The target was a peptidoglycan-binding domain-containing protein from Aurantimonas.

Target sequence: MSPTLKERDESMDVYALQIVLGALGYCTSMDGTYGRMTTNAVSHFQEKHKLPMTGEADSRTARRIKLEIQERGRRLRSAALAAGQVA

Starting nanobody, numbered sequentially along the chain: QVQLQESGGGLVQAGESLRLSCAASGGNLEDYIMGWFRQAPGKEREFVASIDGSGVITYAMDFVKGRFTISRDNSKNTLYLQMNSLKPEDTAVYYCAALDPSKLLSERGEDLYWGQGTQVTVSS

In silico complex, binder last:
Amino acid sequence: MSPTLKERDESMDVYALQIVLGALGYCTSMDGTYGRMTTNAVSHFQEKHKLPMTGEADSRTARRIKLEIQERGRRLRSAALAAGQVA
Amino acid sequence: QVQLQESGGGLVQAGESLRLSCAASGGNLEDYIMGWFRQAPGKEREFVASIDGSGVITYAMDFVKGRFTISRDNSKNTLYLQMNSLKPEDTAVYYCAALDPSKLLSERGEDLYWGQGTQVTVSS
């Protein structure tokens, strides 16, 4: 269970969150500091996925981010299999 | 146990190119998000580019897109950064990073690894 990350936090966990948000297509700073850009990116993620728009990366939000990045990998893999006609 | 080692840095003139490499060991990094960061003297570490396990690339805003190209070779467990049209403001220590997205924000902090850095110096 991870701690909630929020504005003004500075840590390696913030770096990790920012990298994943960027990979998902959100505009955020990637400096290990939870600033306004990161707060806005998390709020946009929360809105899209019908989570409370707190701008804070609580355990529920972090779990959903993890699921989304993993699901993207599955979607790309499925597209490759369809093109190859594999059972 | 994941280890990252950068190489390819050096001193070059403005307008020249360099190719950085990051050799990874200590695990299967195929599904990791790999990236490059840089830190200029007196400044905070900043994002340059990343590439995920599916090959999706993210570049830092507009200032590096078109000049820098990130790539990876999973058969060699290696990440690359091709830097073209180098400018003095690109002078920094360049760091390789690897993130295991399956461990994002775990309490053990085993999701993000950094290399030791390679110096790039661009003279005018």

Nothing was measured in the laboratory; every structure and outcome described here was a computed prediction.

## Design 1: L104E

Leu104, in the binder's CDR3, rested against the target's Ala16, Val20 and Ile65. Mutation to glutamate was predicted to impair binding. The model could no longer place the binder reliably, probably because a charged carboxylate was a poor fit among nonpolar side chains. The starting nanobody remained the parent sequence.

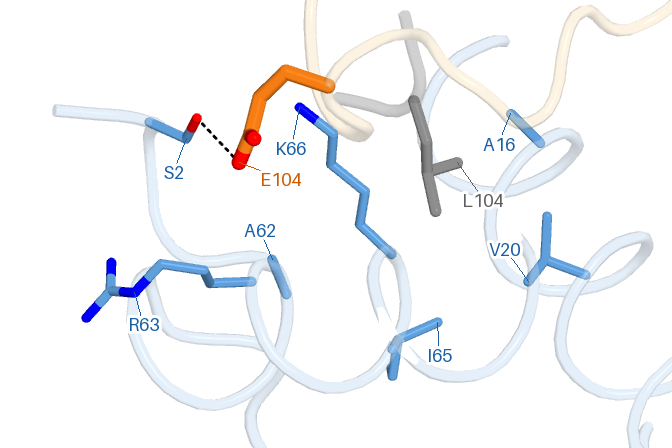
L104E near target Ala16, Val20 and Ile65, with the old side chain gray, the new one orange and target residues blue. Here and below, any dashes link polar atoms that lie close in one sampled model; some don't hold up in repeat predictions, and the text doesn't count them.

## Design 2: S54I

Ser54 in CDR2 touched the target's Leu76. Isoleucine here was predicted to be beneficial, and S54I entered the parent sequence. The partner was still Leu76, but a larger, nonpolar side chain likely suited that leucine better than a small hydroxyl had.

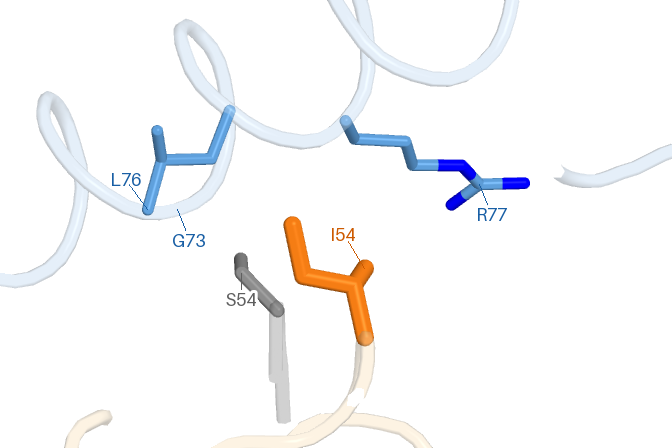
S54I beside target Gly73, Leu76 and Arg77.

## Design 3: L112Y

Leu112 in CDR3, which lay against target Tyr15, became tyrosine. The mutation was predicted to be neutral and was not kept. Tyr112 left Tyr15 for target Met12 and Ala16, hydrogen bonding to both backbones. Binder Phe37 and Phe47 gained contacts while Ile33 and Leu99 lost some, so the changes may have cancelled.

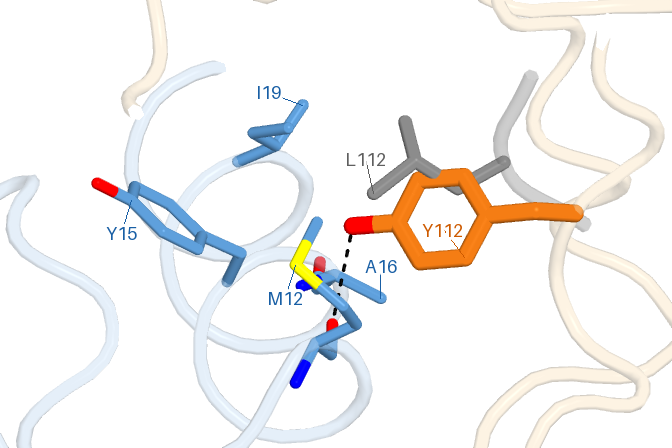
L112Y among target Met12, Tyr15, Ala16 and Ile19.

## Design 4: R108Y

Arg108 in CDR3 had no consistent partner on the target. With tyrosine in its place, the modelled interface neither improved nor deteriorated. The ring found no stable contact either, which probably explained the indifference. Arginine stayed.

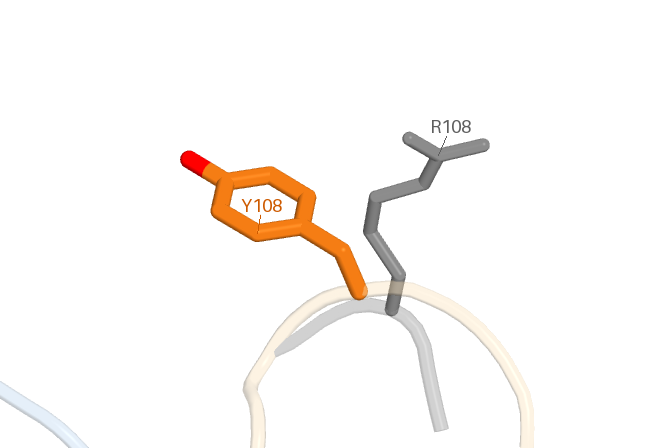
R108Y, with no target residue near enough to draw.

## Design 5: V56T

Val56 in CDR2 only grazed target Arg72. Threonine, similar in shape but polar, was predicted to be harmless, though no help, and was not adopted. It brushed target Arg72 and Leu76, apparently too lightly to matter.

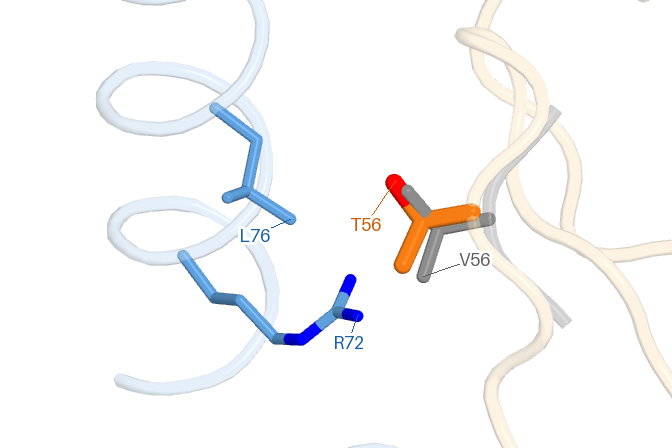
V56T near target Arg72 and Leu76.

## Design 6: L112F

Binder Leu112, still against target Tyr15, was changed to phenylalanine. The modelled interface improved, and L112F joined S54I in the parent sequence.

Phe112 kept Tyr15 and also reached Met12, Ala16 and Ile19, residues spaced along one face of a target helix. In the binder's framework, Phe37 gained contact with Met12, and Phe47 met Tyr15 through both packing and a backbone hydrogen bond. Tyrosine had produced the same framework gains, so the advantage probably lay in how the ring sat: without a hydroxyl to accommodate, it could cover more of the helix.

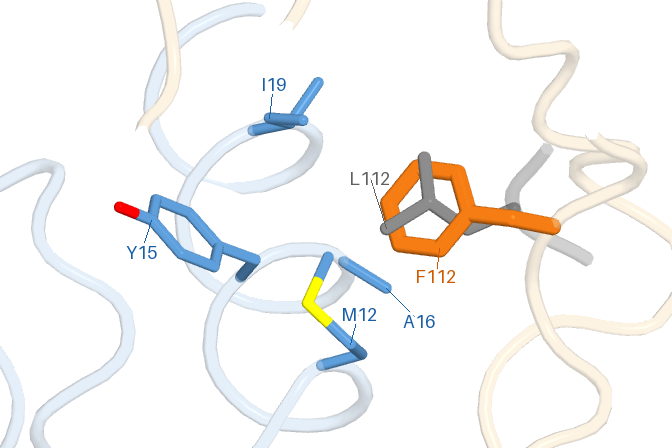
L112F among target Met12, Tyr15, Ala16 and Ile19.

## Design 7: E30R

Glu30 in CDR1, in marginal contact with target Arg77, had its charge reversed. Predicted binding was essentially unchanged, and the mutation was dropped. Arg30 sat near the similarly charged Arg77, and binder Phe37 lost target Ile19. Solvent may have softened the repulsion at this loosely engaged position.

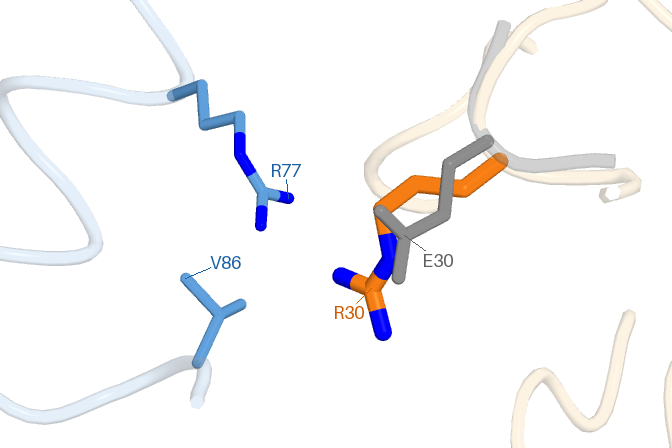
E30R near target Arg77 and Val86.

## Design 8: F112I

Binder Phe112, spanning target Met12, Tyr15, Ala16 and Ile19, was replaced by isoleucine. By the model, this design was less likely to bind, so phenylalanine stayed. Ile112 reached only Ala16, and other contacts lapsed, including a backbone hydrogen bond between binder Ser106 and target Ser2. Hydrophobicity alone seemed insufficient without the ring's breadth.

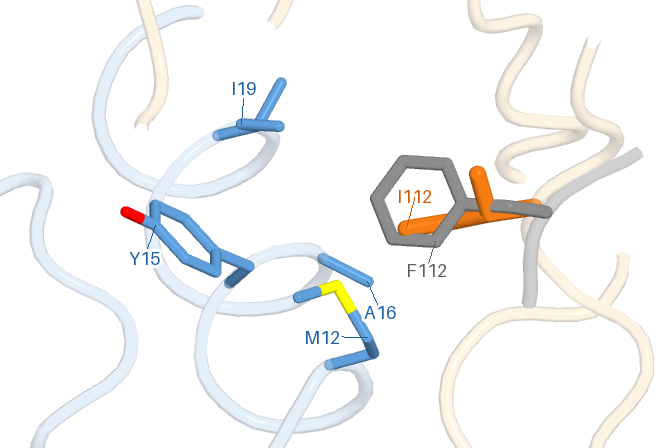
F112I among target Met12, Tyr15, Ala16 and Ile19.

## Design 9: T58Q

Thr58 in CDR2 leaned on target Ala23. Glutamine was predicted to improve binding, and T58Q was carried forward with S54I and L112F.

Gln58 hydrogen bonded to the backbone of target Ile19 and lay over Gly22. Glycine leaves a helix backbone relatively accessible, and the longer side chain plausibly used that opening. Elsewhere, binder Ile33 moved from target Ile69 to Val20, Ile54 reached target Arg72, and Leu104 gained a backbone hydrogen bond to target Lys66, while binder Tyr59 and Met61 left target Met30. Some of the benefit may have come from this wider resettling.

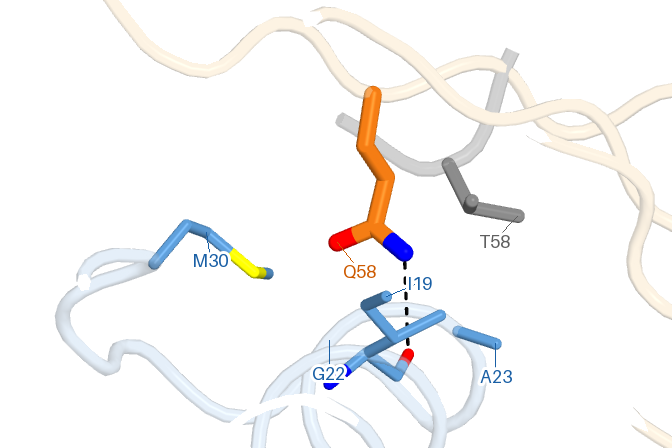
T58Q near target Ile19, Gly22, Ala23 and Met30, with the old binder laid onto the new pose.

## Design 10: D111K

Asp111 in CDR3 touched target Ala16 and sat close to another negative charge, target Asp13. Mutation to lysine was predicted to be deleterious and was discarded. Lys111 did form a salt bridge with Asp13, but it left Ala16. Binder Leu105 also exchanged target Pro3 and Asp13 for Ala57, and Leu99 exchanged target Val20 for Ile19. The new charge pair apparently did not repay the disturbed packing.

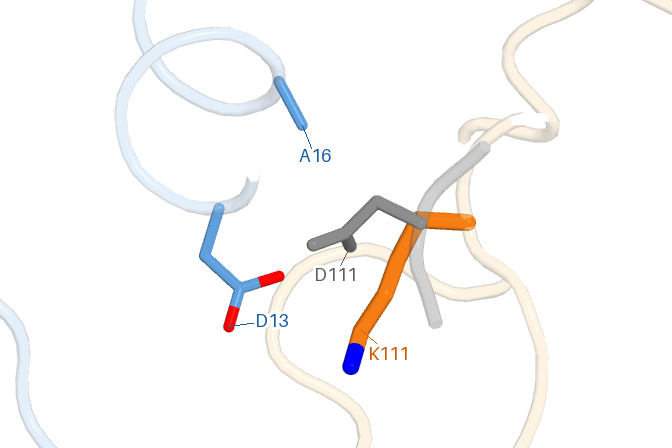
D111K beside target Asp13 and Ala16.

## Design 11: V56T

Binder Val56, still just within reach of target Arg72, was changed to threonine in the updated parent sequence. The predicted effect was again neutral, and valine remained. This time Thr56 hydrogen bonded to Arg72, but binder Leu104 lost its bond to target Lys66, perhaps an even trade.

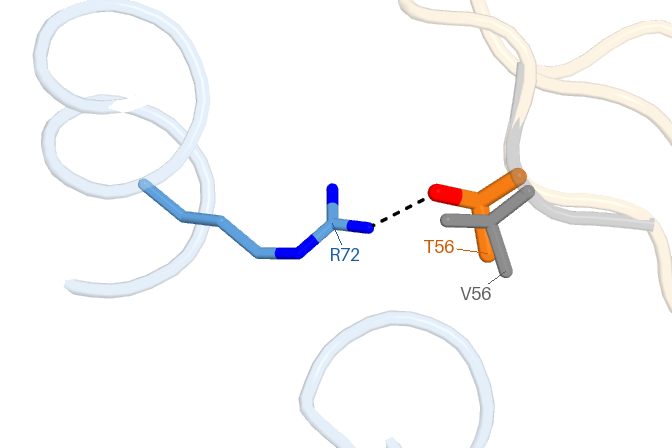
V56T beside target Arg72.

## Design 12: L99Y

Leu99 in CDR3, nestled against target Ala16 and Val20, became tyrosine. The modelled interface deteriorated sharply, and leucine was retained. Tyr99 held only Ala16, while binder Ile33, Phe37 and Leu105 lost target Val20, Ile19 and Pro3, respectively. The long, polar-tipped ring probably did not fit this snug nonpolar site, and a new salt bridge from binder Asp31 to target Arg77 failed to compensate.

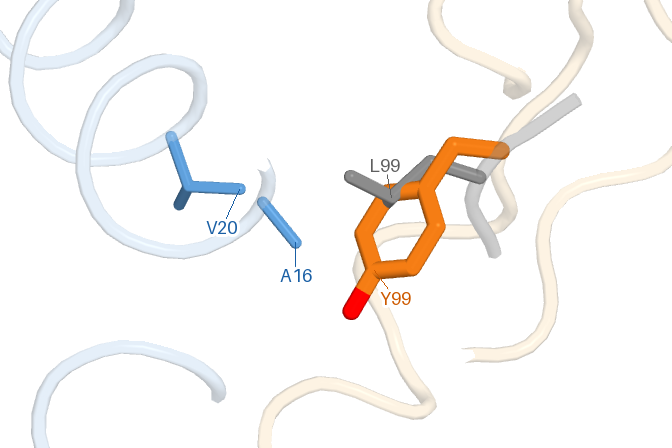
L99Y against target Ala16 and Val20.

## Design 13: F112I

With Gln58 now present, isoleucine again replaced binder Phe112, which covered target Met12, Tyr15, Ala16 and Ile19. The mutation was predicted to be harmful and was not kept. Of those contacts only Ala16 survived, and binder Leu104 and Ser106 lost their hydrogen bonds to target Lys66. A matching result in two backgrounds strengthened the case for the ring.

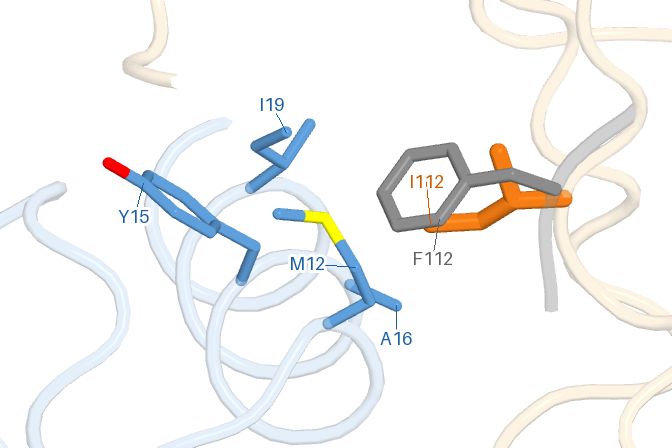
F112I in the Gln58 background, with target Met12, Tyr15, Ala16 and Ile19.

## Design 14: S106N

Ser106 in CDR3 hydrogen bonded to target Lys66 and, backbone to backbone, to target Ser2. With asparagine, the design was about as likely to bind, by the model, and the parent sequence stood. Asn106 kept the Lys66 bond but not the Ser2 bond, suggesting that either small polar residue could serve.

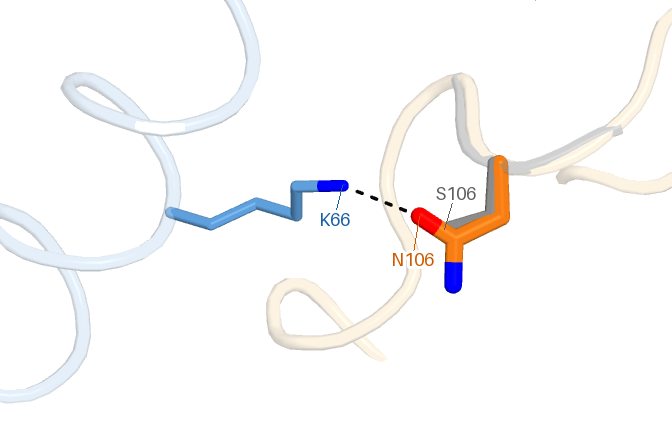
S106N beside target Lys66.

## Design 15: D111Y

Binder Asp111, on target Ala16 and near Asp13, was next mutated to tyrosine. This was predicted to impair binding, so aspartate stayed. Tyr111 touched both residues and hydrogen bonded to Asp13. As with lysine, however, binder Leu105 lost target Pro3 and Asp13, and Leu99 shifted from target Val20 to Ile19. Both replacements were larger than aspartate, and both may have pushed the loop out of its preferred shape.

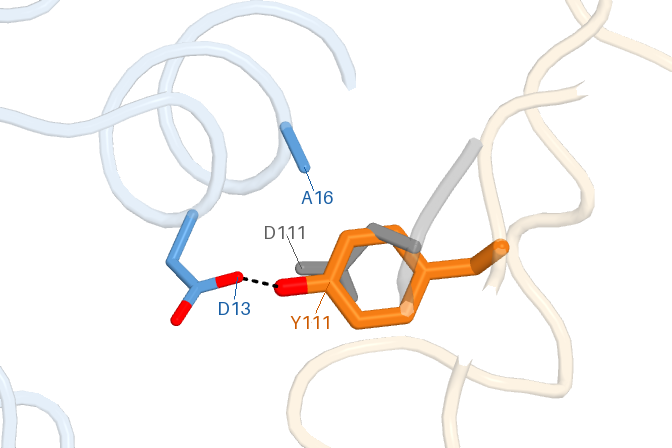
D111Y beside target Asp13 and Ala16.

## Design 16: L105G

Leu105 in CDR3 sat among target Pro3, Leu5, Asp13 and Ala62. Removing its side chain was predicted to be deleterious, and the mutation was rejected. Gly105 made only a backbone hydrogen bond to target Ser2, and its neighbours Leu104 and Ser106 lost their bonds to target Lys66. Lost packing and a more flexible loop were the likely causes.

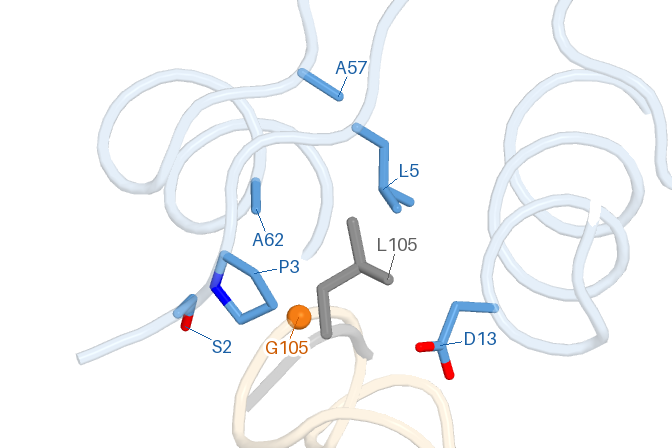
L105G among target Ser2, Pro3, Leu5, Asp13, Ala57 and Ala62.

## What the predictions favored

The best design carried S54I, T58Q and L112F. Its interface was modelled with confidence, and it was predicted to be far more likely to bind than the starting nanobody.

Final sequence: QVQLQESGGGLVQAGESLRLSCAASGGNLEDYIMGWFRQAPGKEREFVASIDGIGVIQYAMDFVKGRFTISRDNSKNTLYLQMNSLKPEDTAVYYCAALDPSKLLSERGEDFYWGQGTQVTVSS

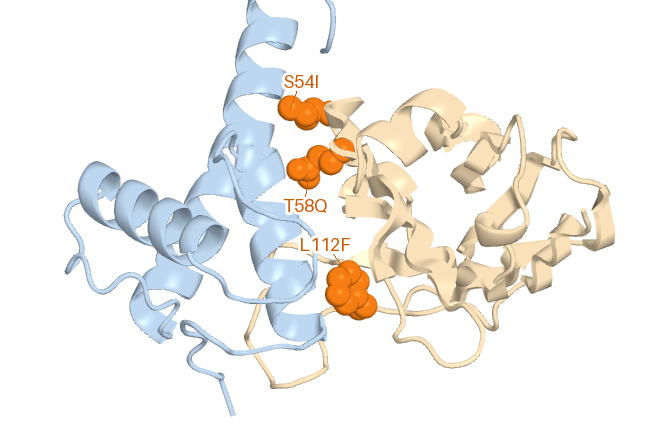
The final complex, with the target pale blue, the binder pale orange and the side chains changed by S54I, T58Q and L112F as orange spheres.

The predictions favored close nonpolar coverage of the target helix bearing Met12, Tyr15, Ala16, Ile19 and Val20. On the binder, this meant leucines at 99 and 104 and phenylalanine at 112, supported by Ile33 and the framework's Phe37, Phe47 and Trp114. Leu105 extended the packing toward the target's N-terminus. In CDR2, the model preferred isoleucine at 54 against target Leu76 and glutamine at 58 reaching the helix backbone, alongside an untested salt bridge from Asp52 to target Arg72.

Binder positions 30, 56, 106 and 108 tolerated the mutations tried without predicted gain. The model disfavored a negative charge at 104, tyrosine at 99, glycine at 105, isoleucine at 112 and the larger residues tried in place of Asp111. An added salt bridge or hydrogen bond brought no predicted benefit when the CDR3 leucines lost their packing partners in exchange.